# Side-chain replacements in a nanobody against a YgiT-type zinc finger protein

The target was a YgiT-type zinc finger protein, with this sequence: MENQRDFCTECRRETNYTLKKIKINRTIREKEYAFEITAAFCNECGGEMGIPGLMDYNMKEIDEQYRHSNILQRLECYYG

The starting binder was a nanobody, numbered sequentially along its chain: QVQLQESGGGLVQAGGSLRLSCAASGSIFSLSILGWYRQAPGKQRELVAAIYRSGSTDYANSVKGRFTISRDNAANTVYLQMNSLKPEDTAVYYCNVLYIGVYGDDYDYWGQGTQVTVSS

Predicted structure:
Amino acid sequence: MENQRDFCTECRRETNYTLKKIKINRTIREKEYAFEITAAFCNECGGEMGIPGLMDYNMKEIDEQYRHSNILQRLECYYG
Amino acid sequence: QVQLQESGGGLVQAGGSLRLSCAASGSIFSLSILGWYRQAPGKQRELVAAIYRSGSTDYANSVKGRFTISRDNAANTVYLQMNSLKPEDTAVYYCNVLYIGVYGDDYDYWGQGTQVTVSS
């Protein structure tokens, strides 16, 4: 949405924000992953903002990216 | 900290059924990928079934159509319904809770295991 607004805790008021795709790196069971997630940034202070529903969306995206990576690699689990 | 307690294992005749349960403590259960793994003597631990936060599931080829993983987030419990059991299913079964945080820590918790023995 072009006119996206929510409360910015750093600014202590409602601000406009911008959604951006970012990558996060994780090591899970000795394998490296780069997950793509969506983050919200305040247009006023540049700080990352918590947006209702965004965390749940990102968790599902991480699960699917994790699942996809493991299916494609099809590695035996020596670790458990 | 998450503590895991498996139950429901035991001795059963081939063709029989068992239902494994794994009760978890702590608040991250509903946010986690849940799994059942098994390890037979002299073999490596293998994935049996996984259920994701979305409800999607994966199964090892050797158990498809016979085993069903499910979760009850209100009870902090994951289940494995095992039907049409075969002697090859004999193993220690472990439950697993894997939390992958968006910005935070990752957690990978394992239970102590429950023995399943299928006699011919």

All structures and outcomes here were computed, so a design's rank reflects a prediction and not a measured affinity.

## CDR3 near the target's Ile28 and Glu48

The first design changed the binder's isoleucine 100 to proline, and it ranked far lower than the starting nanobody, which served as the template. Ile100, in CDR3, had rested against the target's Ile28, Ile62 and Tyr66, a nonpolar patch where a strand meets a helix. With proline, no reliable pose emerged. Its short ring may have failed to cover the patch, or may have distorted the loop.

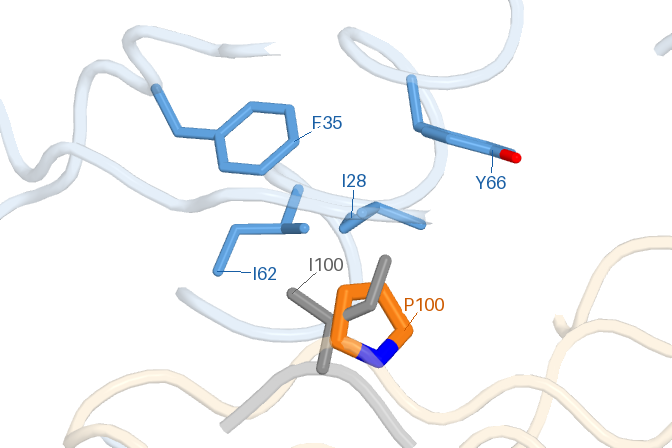
Isoleucine 100 to proline, with the old side chain in gray, the new one in orange, and the target's Ile28, Phe35, Ile62 and Tyr66 in blue. In every panel, a dashed line is a polar contact in that particular model; the text follows the consensus of the predictions, so the two can differ.

Replacing tyrosine 103 with glutamate, also in CDR3, left the ranking about the same. The tyrosine had hydrogen-bonded to the target's Glu48 and lain against both Glu48 and Met55. Glutamate only grazed the target's Arg26, and the binder's Val102 lost touch with the target's Met59. The tyrosine's contacts apparently added little.

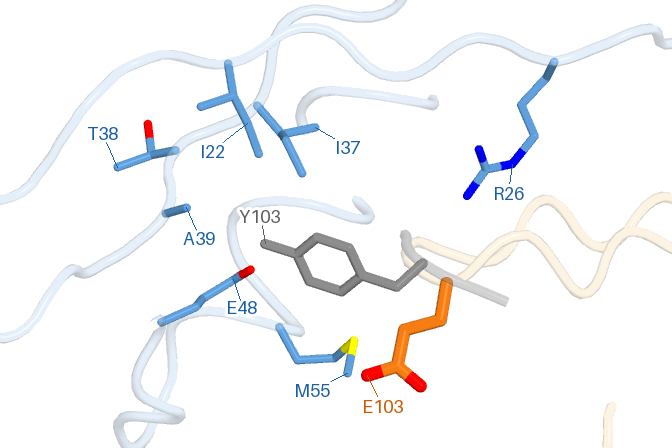
Tyrosine 103 to glutamate, near the target's Arg26, Glu48 and Met55.

Isoleucine 100 to threonine was predicted to be severely damaging. The packing against the target's Ile28, Ile62 and Tyr66 again gave way to a complex that could not be placed with confidence. Threonine branches like isoleucine but is smaller and carries a hydroxyl, which suggested that the patch needed enough nonpolar surface from this side chain.

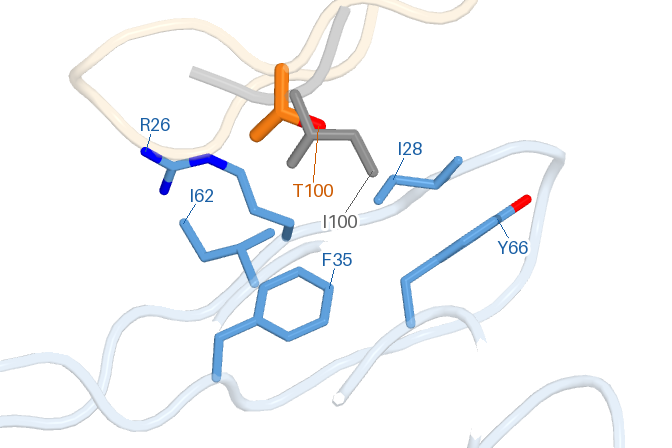
Isoleucine 100 to threonine, laid onto the template's pose beside the target's Ile28, Phe35, Ile62 and Tyr66.

## CDR2 and CDR3 along the target's helical face

In CDR2, serine 54 to threonine was predicted to be tolerated, with no clear change in rank. Serine had only brushed the target's Asp63 and Glu64, whereas threonine leaned on its Lys60 and formed a hydrogen bond to Glu64. Such a bond may earn little when water can satisfy the same groups. The template kept its serine.

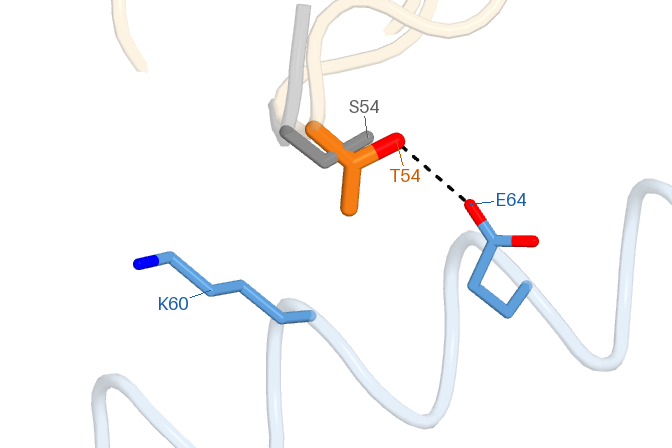
Serine 54 to threonine, with the target's Lys60 and Glu64.

The design with arginine 53 changed to histidine ranked level with the template. This CDR2 arginine had formed a salt bridge with the target's Asp63, packed against Met59 and Asp63, and hydrogen-bonded to the backbone of Met59. Histidine lay against the target's Lys60 and retained only the bond from its own backbone to Asp63. The arginine side chain therefore seemed dispensable, despite its many interactions.

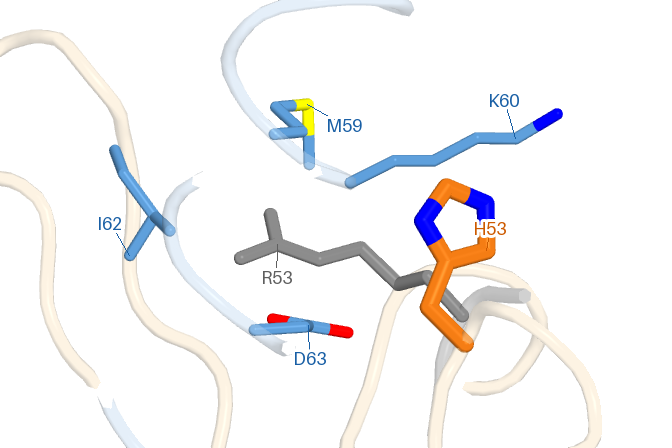
Arginine 53 to histidine, beside the target's Met59, Lys60 and Asp63.

The calculation disfavored isoleucine 100 to tryptophan. The larger side chain kept the contacts with the target's Ile28, Ile62 and Tyr66 and also reached Phe35. Elsewhere, the binder's Tyr52 met the target's Tyr66, and its Val102 met the target's Ile37 but lost a backbone hydrogen bond to Arg26. Accommodating the bulky ring may have shifted the loop, at a cost the added packing could not repay.

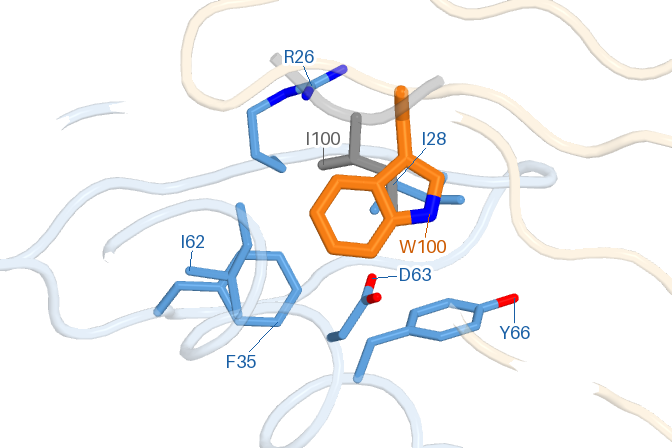
Tryptophan in place of isoleucine 100, among the target's Arg26, Ile28, Phe35, Ile62 and Tyr66.

Arginine 53 to isoleucine ranked higher than the template. The salt bridge and the contacts with the target's Met59 disappeared, but isoleucine still packed against Asp63 and bonded to it through the backbone. The binder's Ser54 added its own backbone hydrogen bond to Asp63. A compact, branched side chain may have settled the loop against this aspartate in a way that arginine and histidine had not. This design became the template.

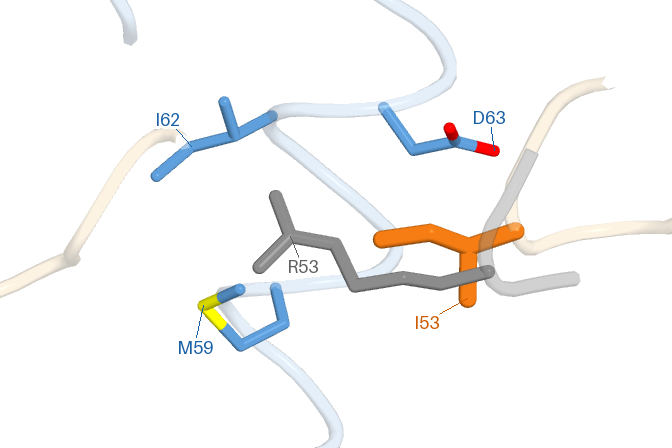
Arginine 53 to isoleucine, with the target's Met59, Ile62 and Asp63.

Changing serine 56 to glutamate in CDR2 made little difference to the rank. Both side chains lay against the target's Arg67, and the new negative charge formed no salt bridge with it. The binder's Asp58 meanwhile stopped packing on that arginine. Placing opposite charges close together was not enough to give a predicted gain, and Ser56 stayed.

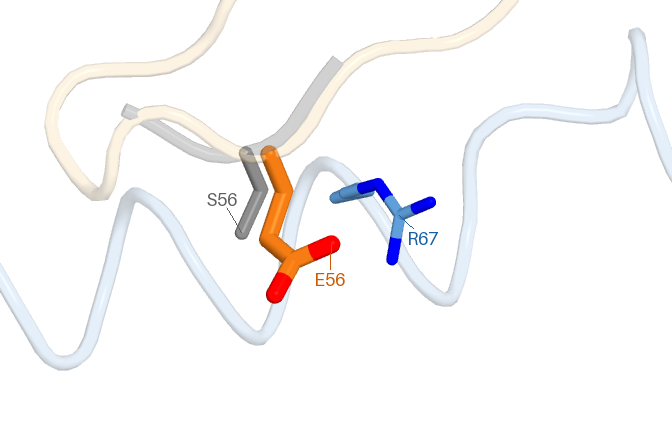
Serine 56 to glutamate, next to the target's Arg67.

## Around the target's arginines and Glu48

Glycine 101 to proline, in CDR3, was favored by the calculation. Proline kept glycine's backbone hydrogen bond to the target's Arg26, and the binder's Tyr103 regained the hydrogen bond to the target's Glu48 seen in the starting design. The local contacts did little to explain the gain. Because proline restricts the backbone while glycine leaves it flexible, the loop may have been held closer to its bound shape. Pro101 joined Ile53 in the template.

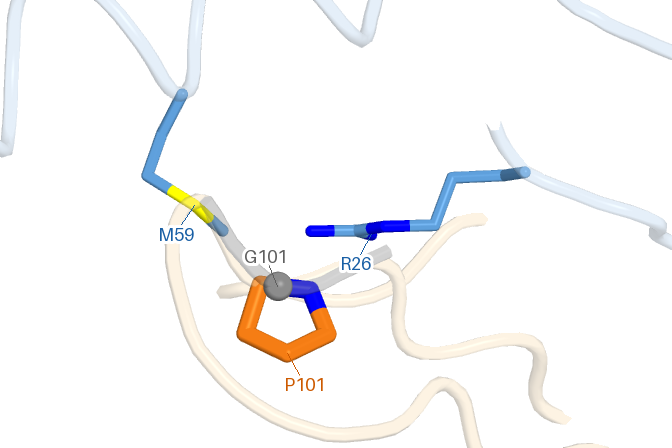
Glycine 101 to proline, near the target's Arg26 and Met59.

With threonine 57 replaced by glutamate, the design ranked neither higher nor lower. The CDR2 threonine had made a backbone hydrogen bond to the target's Arg67, while glutamate made only glancing contact. That bond seemed to matter little, and an added acid again failed to pair with the arginine.

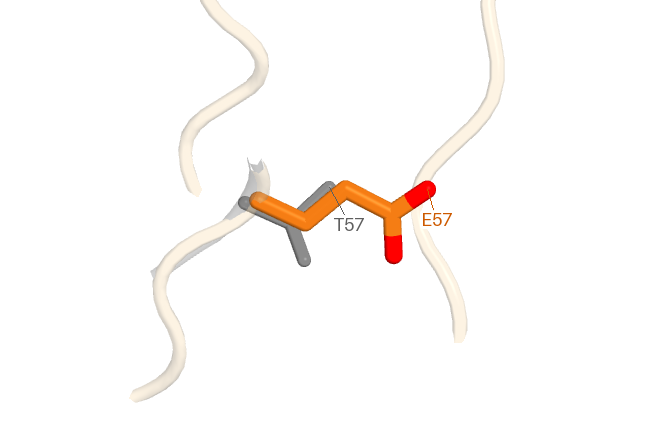
Threonine 57 to glutamate, with no target residue close enough to be drawn.

Isoleucine 100 to methionine ranked lower. Methionine still touched the target's Ile28 and Tyr66 but no longer packed against Ile62. It is nonpolar and similar in size to isoleucine, yet unbranched and more flexible. Taken with the proline, threonine and tryptophan results, this suggested that the patch selected for shape as well as hydrophobicity.

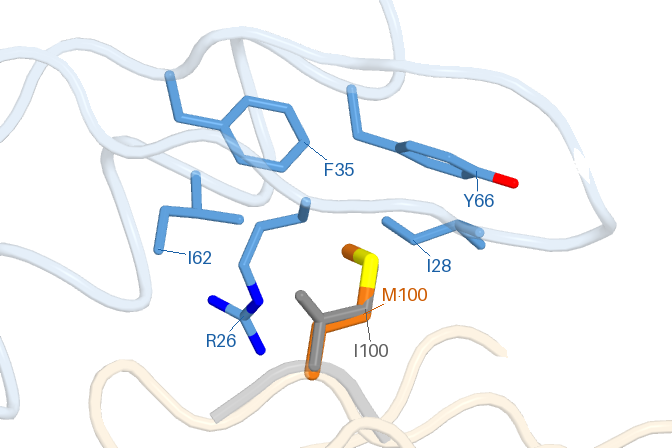
Isoleucine 100 to methionine, facing the target's Ile28, Phe35, Ile62 and Tyr66.

The replacement of aspartate 108 by asparagine was predicted to be damaging. Asp108, late in CDR3, had packed against the target's Arg29 and formed a salt bridge with it, but asparagine scarcely reached that loop residue. Since the two side chains are nearly the same shape, the lost negative charge was the likely cause.

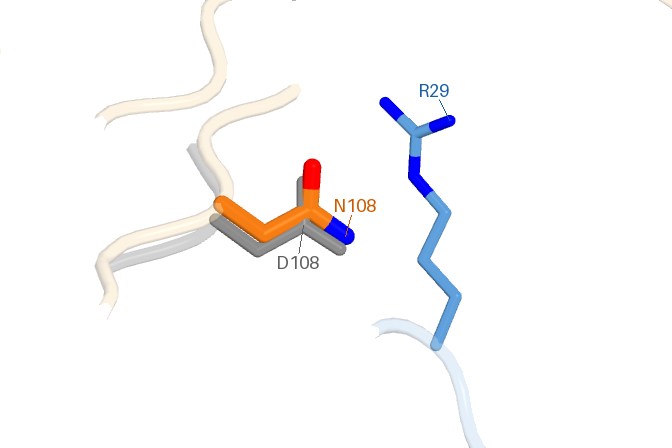
Aspartate 108 to asparagine, opposite the target's Arg29.

Tyrosine 103 to histidine proved neutral in the calculation. Histidine preserved the hydrogen bond to the target's Glu48 without the tyrosine's packing there. The binder's Asp58 also ceased to pack on the target's Arg67, as did its Val102 on the target's Met59. Histidine kept the Glu48 bond and glutamate had lost it, yet neither moved the rank, so position 103 appeared permissive. Tyrosine remained.

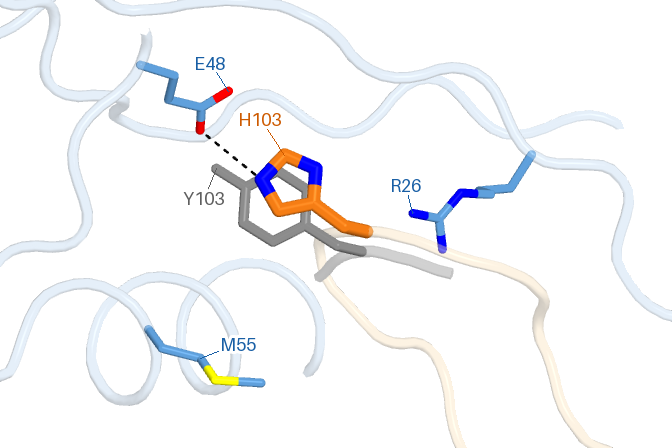
Tyrosine 103 to histidine, with the target's Arg26, Glu48 and Met55.

## The loops beside the target's Arg26, Asp63 and Arg67

Shortening isoleucine 53 to valine was predicted to be tolerated, and the rank held steady. Valine reproduced both the packing and the backbone hydrogen bond to the target's Asp63, and the binder's Ser54 gained a further hydrogen bond to that residue. The branching close to the backbone, which both side chains share, probably mattered more than isoleucine's extra carbon. The template retained Ile53.

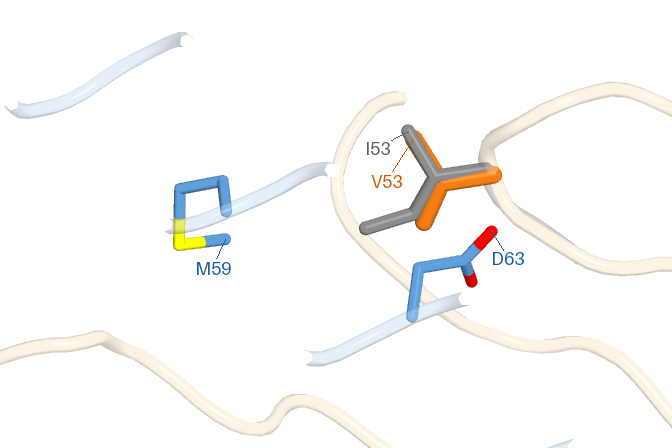
Isoleucine 53 to valine, beside the target's Met59 and Asp63.

Valine 102 to isoleucine, in CDR3, was disfavored by the calculation. Both residues packed against Met55, Asn58 and Met59 on the target's helix and made a backbone hydrogen bond to its Arg26. The binder's Gly104 gained a backbone bond to Arg26, while its Asp106 lost a salt bridge to the same residue. These contacts did not clearly explain the drop, although the extra carbon may have crowded a site that valine already filled.

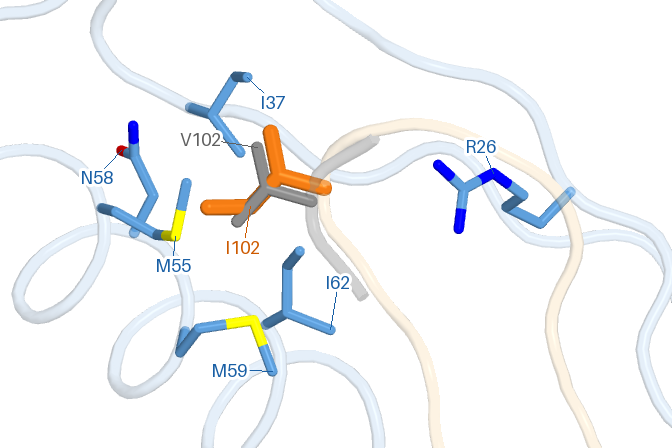
Valine 102 to isoleucine, among the target's Arg26, Met55, Asn58, Met59 and Ile62.

Aspartate 106 to proline was predicted to be advantageous. This CDR3 aspartate had packed on the target's Arg26 and formed a salt bridge with it. Proline gave up the charge pair but lay against both Arg26 and Ile28. The binder's Ile100 now reached the target's Phe35, and a backbone hydrogen bond to Arg26 passed from the binder's Pro101 to its Gly104. Broader nonpolar packing and a stiffer loop plausibly outweighed the salt bridge. The replacement was carried into the template.

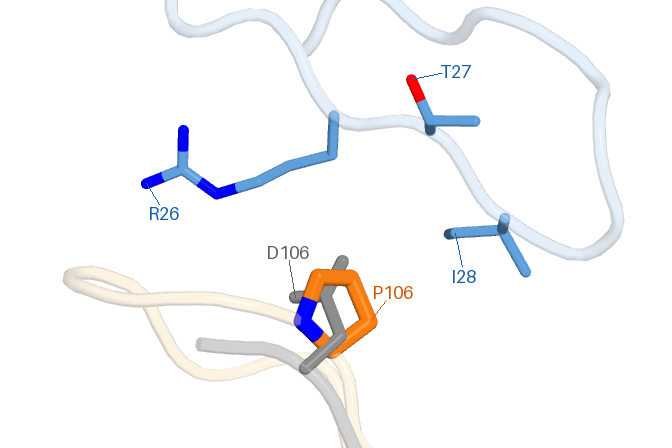
Aspartate 106 to proline, against the target's Arg26, Thr27 and Ile28.

One position earlier in CDR3, aspartate 105 to proline left the rank essentially unchanged. Neither residue made a lasting contact with the target. Proline was thus no general benefit in this loop, and its value seemed to depend on where it sat. Asp105 was kept.

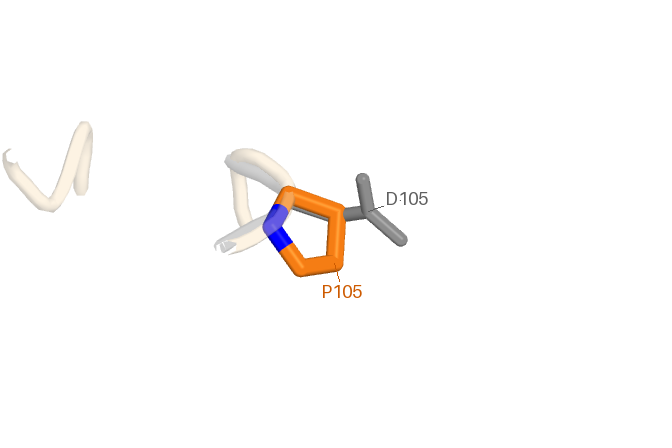
Aspartate 105 to proline, with no target residue near enough to show.

The design carrying serine 56 to isoleucine ranked about the same as the template. Isoleucine lay against the target's Arg67, as serine had. The binder's Thr57 lost its backbone bond to Arg67, and its Asp58 left that arginine for a salt bridge with the target's Arg74. With serine, glutamate and isoleucine all performing alike, this part of CDR2 seemed able to rearrange at little cost.

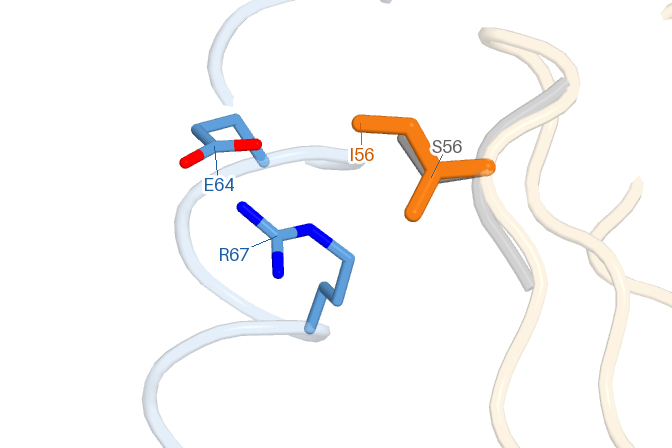
Serine 56 to isoleucine, near the target's Glu64 and Arg67.

Tyrosine 107 to leucine, in CDR3, was predicted to be tolerated without any clear gain. Neither side chain touched the target consistently, so removing the aromatic ring had little to disturb at the interface. The template stayed as it was.

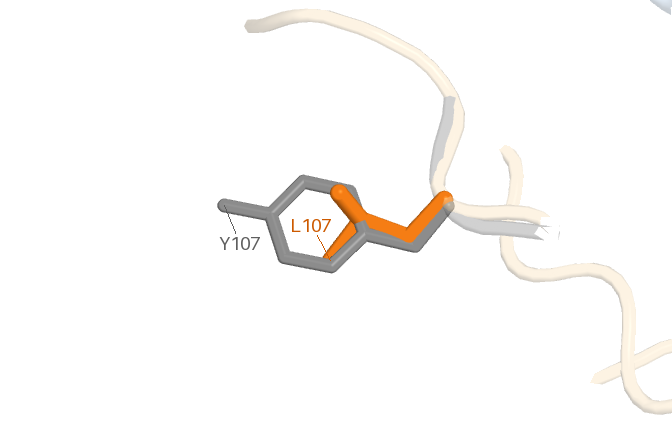
Tyrosine 107 to leucine, with no target residue within drawing range.

## What this target wants from a binder

The best design combined arginine 53 to isoleucine, glycine 101 to proline and aspartate 106 to proline. It ranked far higher than the starting nanobody, and its interface was predicted with confidence.

Its sequence was: QVQLQESGGGLVQAGGSLRLSCAASGSIFSLSILGWYRQAPGKQRELVAAIYISGSTDYANSVKGRFTISRDNAANTVYLQMNSLKPEDTAVYYCNVLYIPVYGDPYDYWGQGTQVTVSS

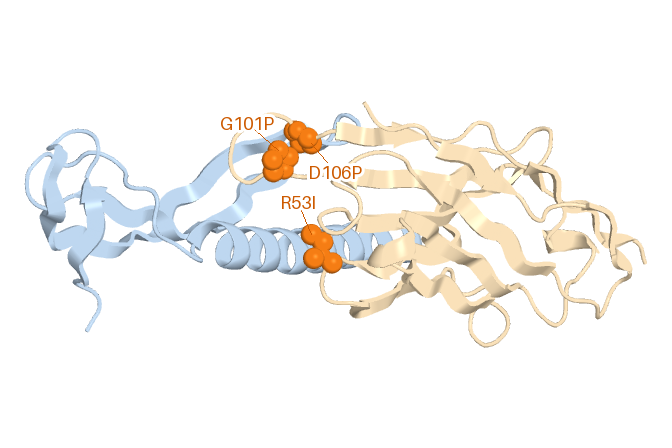
The whole final complex, with the target in pale blue, the binder in pale orange, and the side chains that differ from the start as orange spheres.

Above all, the predictions favored a well-fitted nonpolar side chain on the target's Ile28, Phe35, Ile62 and Tyr66. The binder's Ile100 filled this role better than every alternative tried, with its Leu98 and Ile33 covering parts of the same patch. Nearby, the target's helix around Met55 and Met59 was better served by valine than by isoleucine at binder position 102. The calculation also favored proline at binder positions 101 and 106, where CDR3 ran past the target's Arg26.

Charge was favored selectively. The target's Arg29 preferred an acid at binder position 108, and it also contacted the binder's Tyr37, Asn96 and Trp110, which were not varied. By contrast, the salt bridges to the target's Arg26 and Asp63 could be exchanged for packing and backbone hydrogen bonds, with isoleucine or valine suiting binder position 53. Positions 54, 56, 57, 103, 105 and 107 of the binder accepted the replacements tried but gained nothing from them.

The predictions argued against a smaller, polar, bulkier or unbranched side chain at binder position 100, against enlarging Val102, and against removing the charge of Asp108.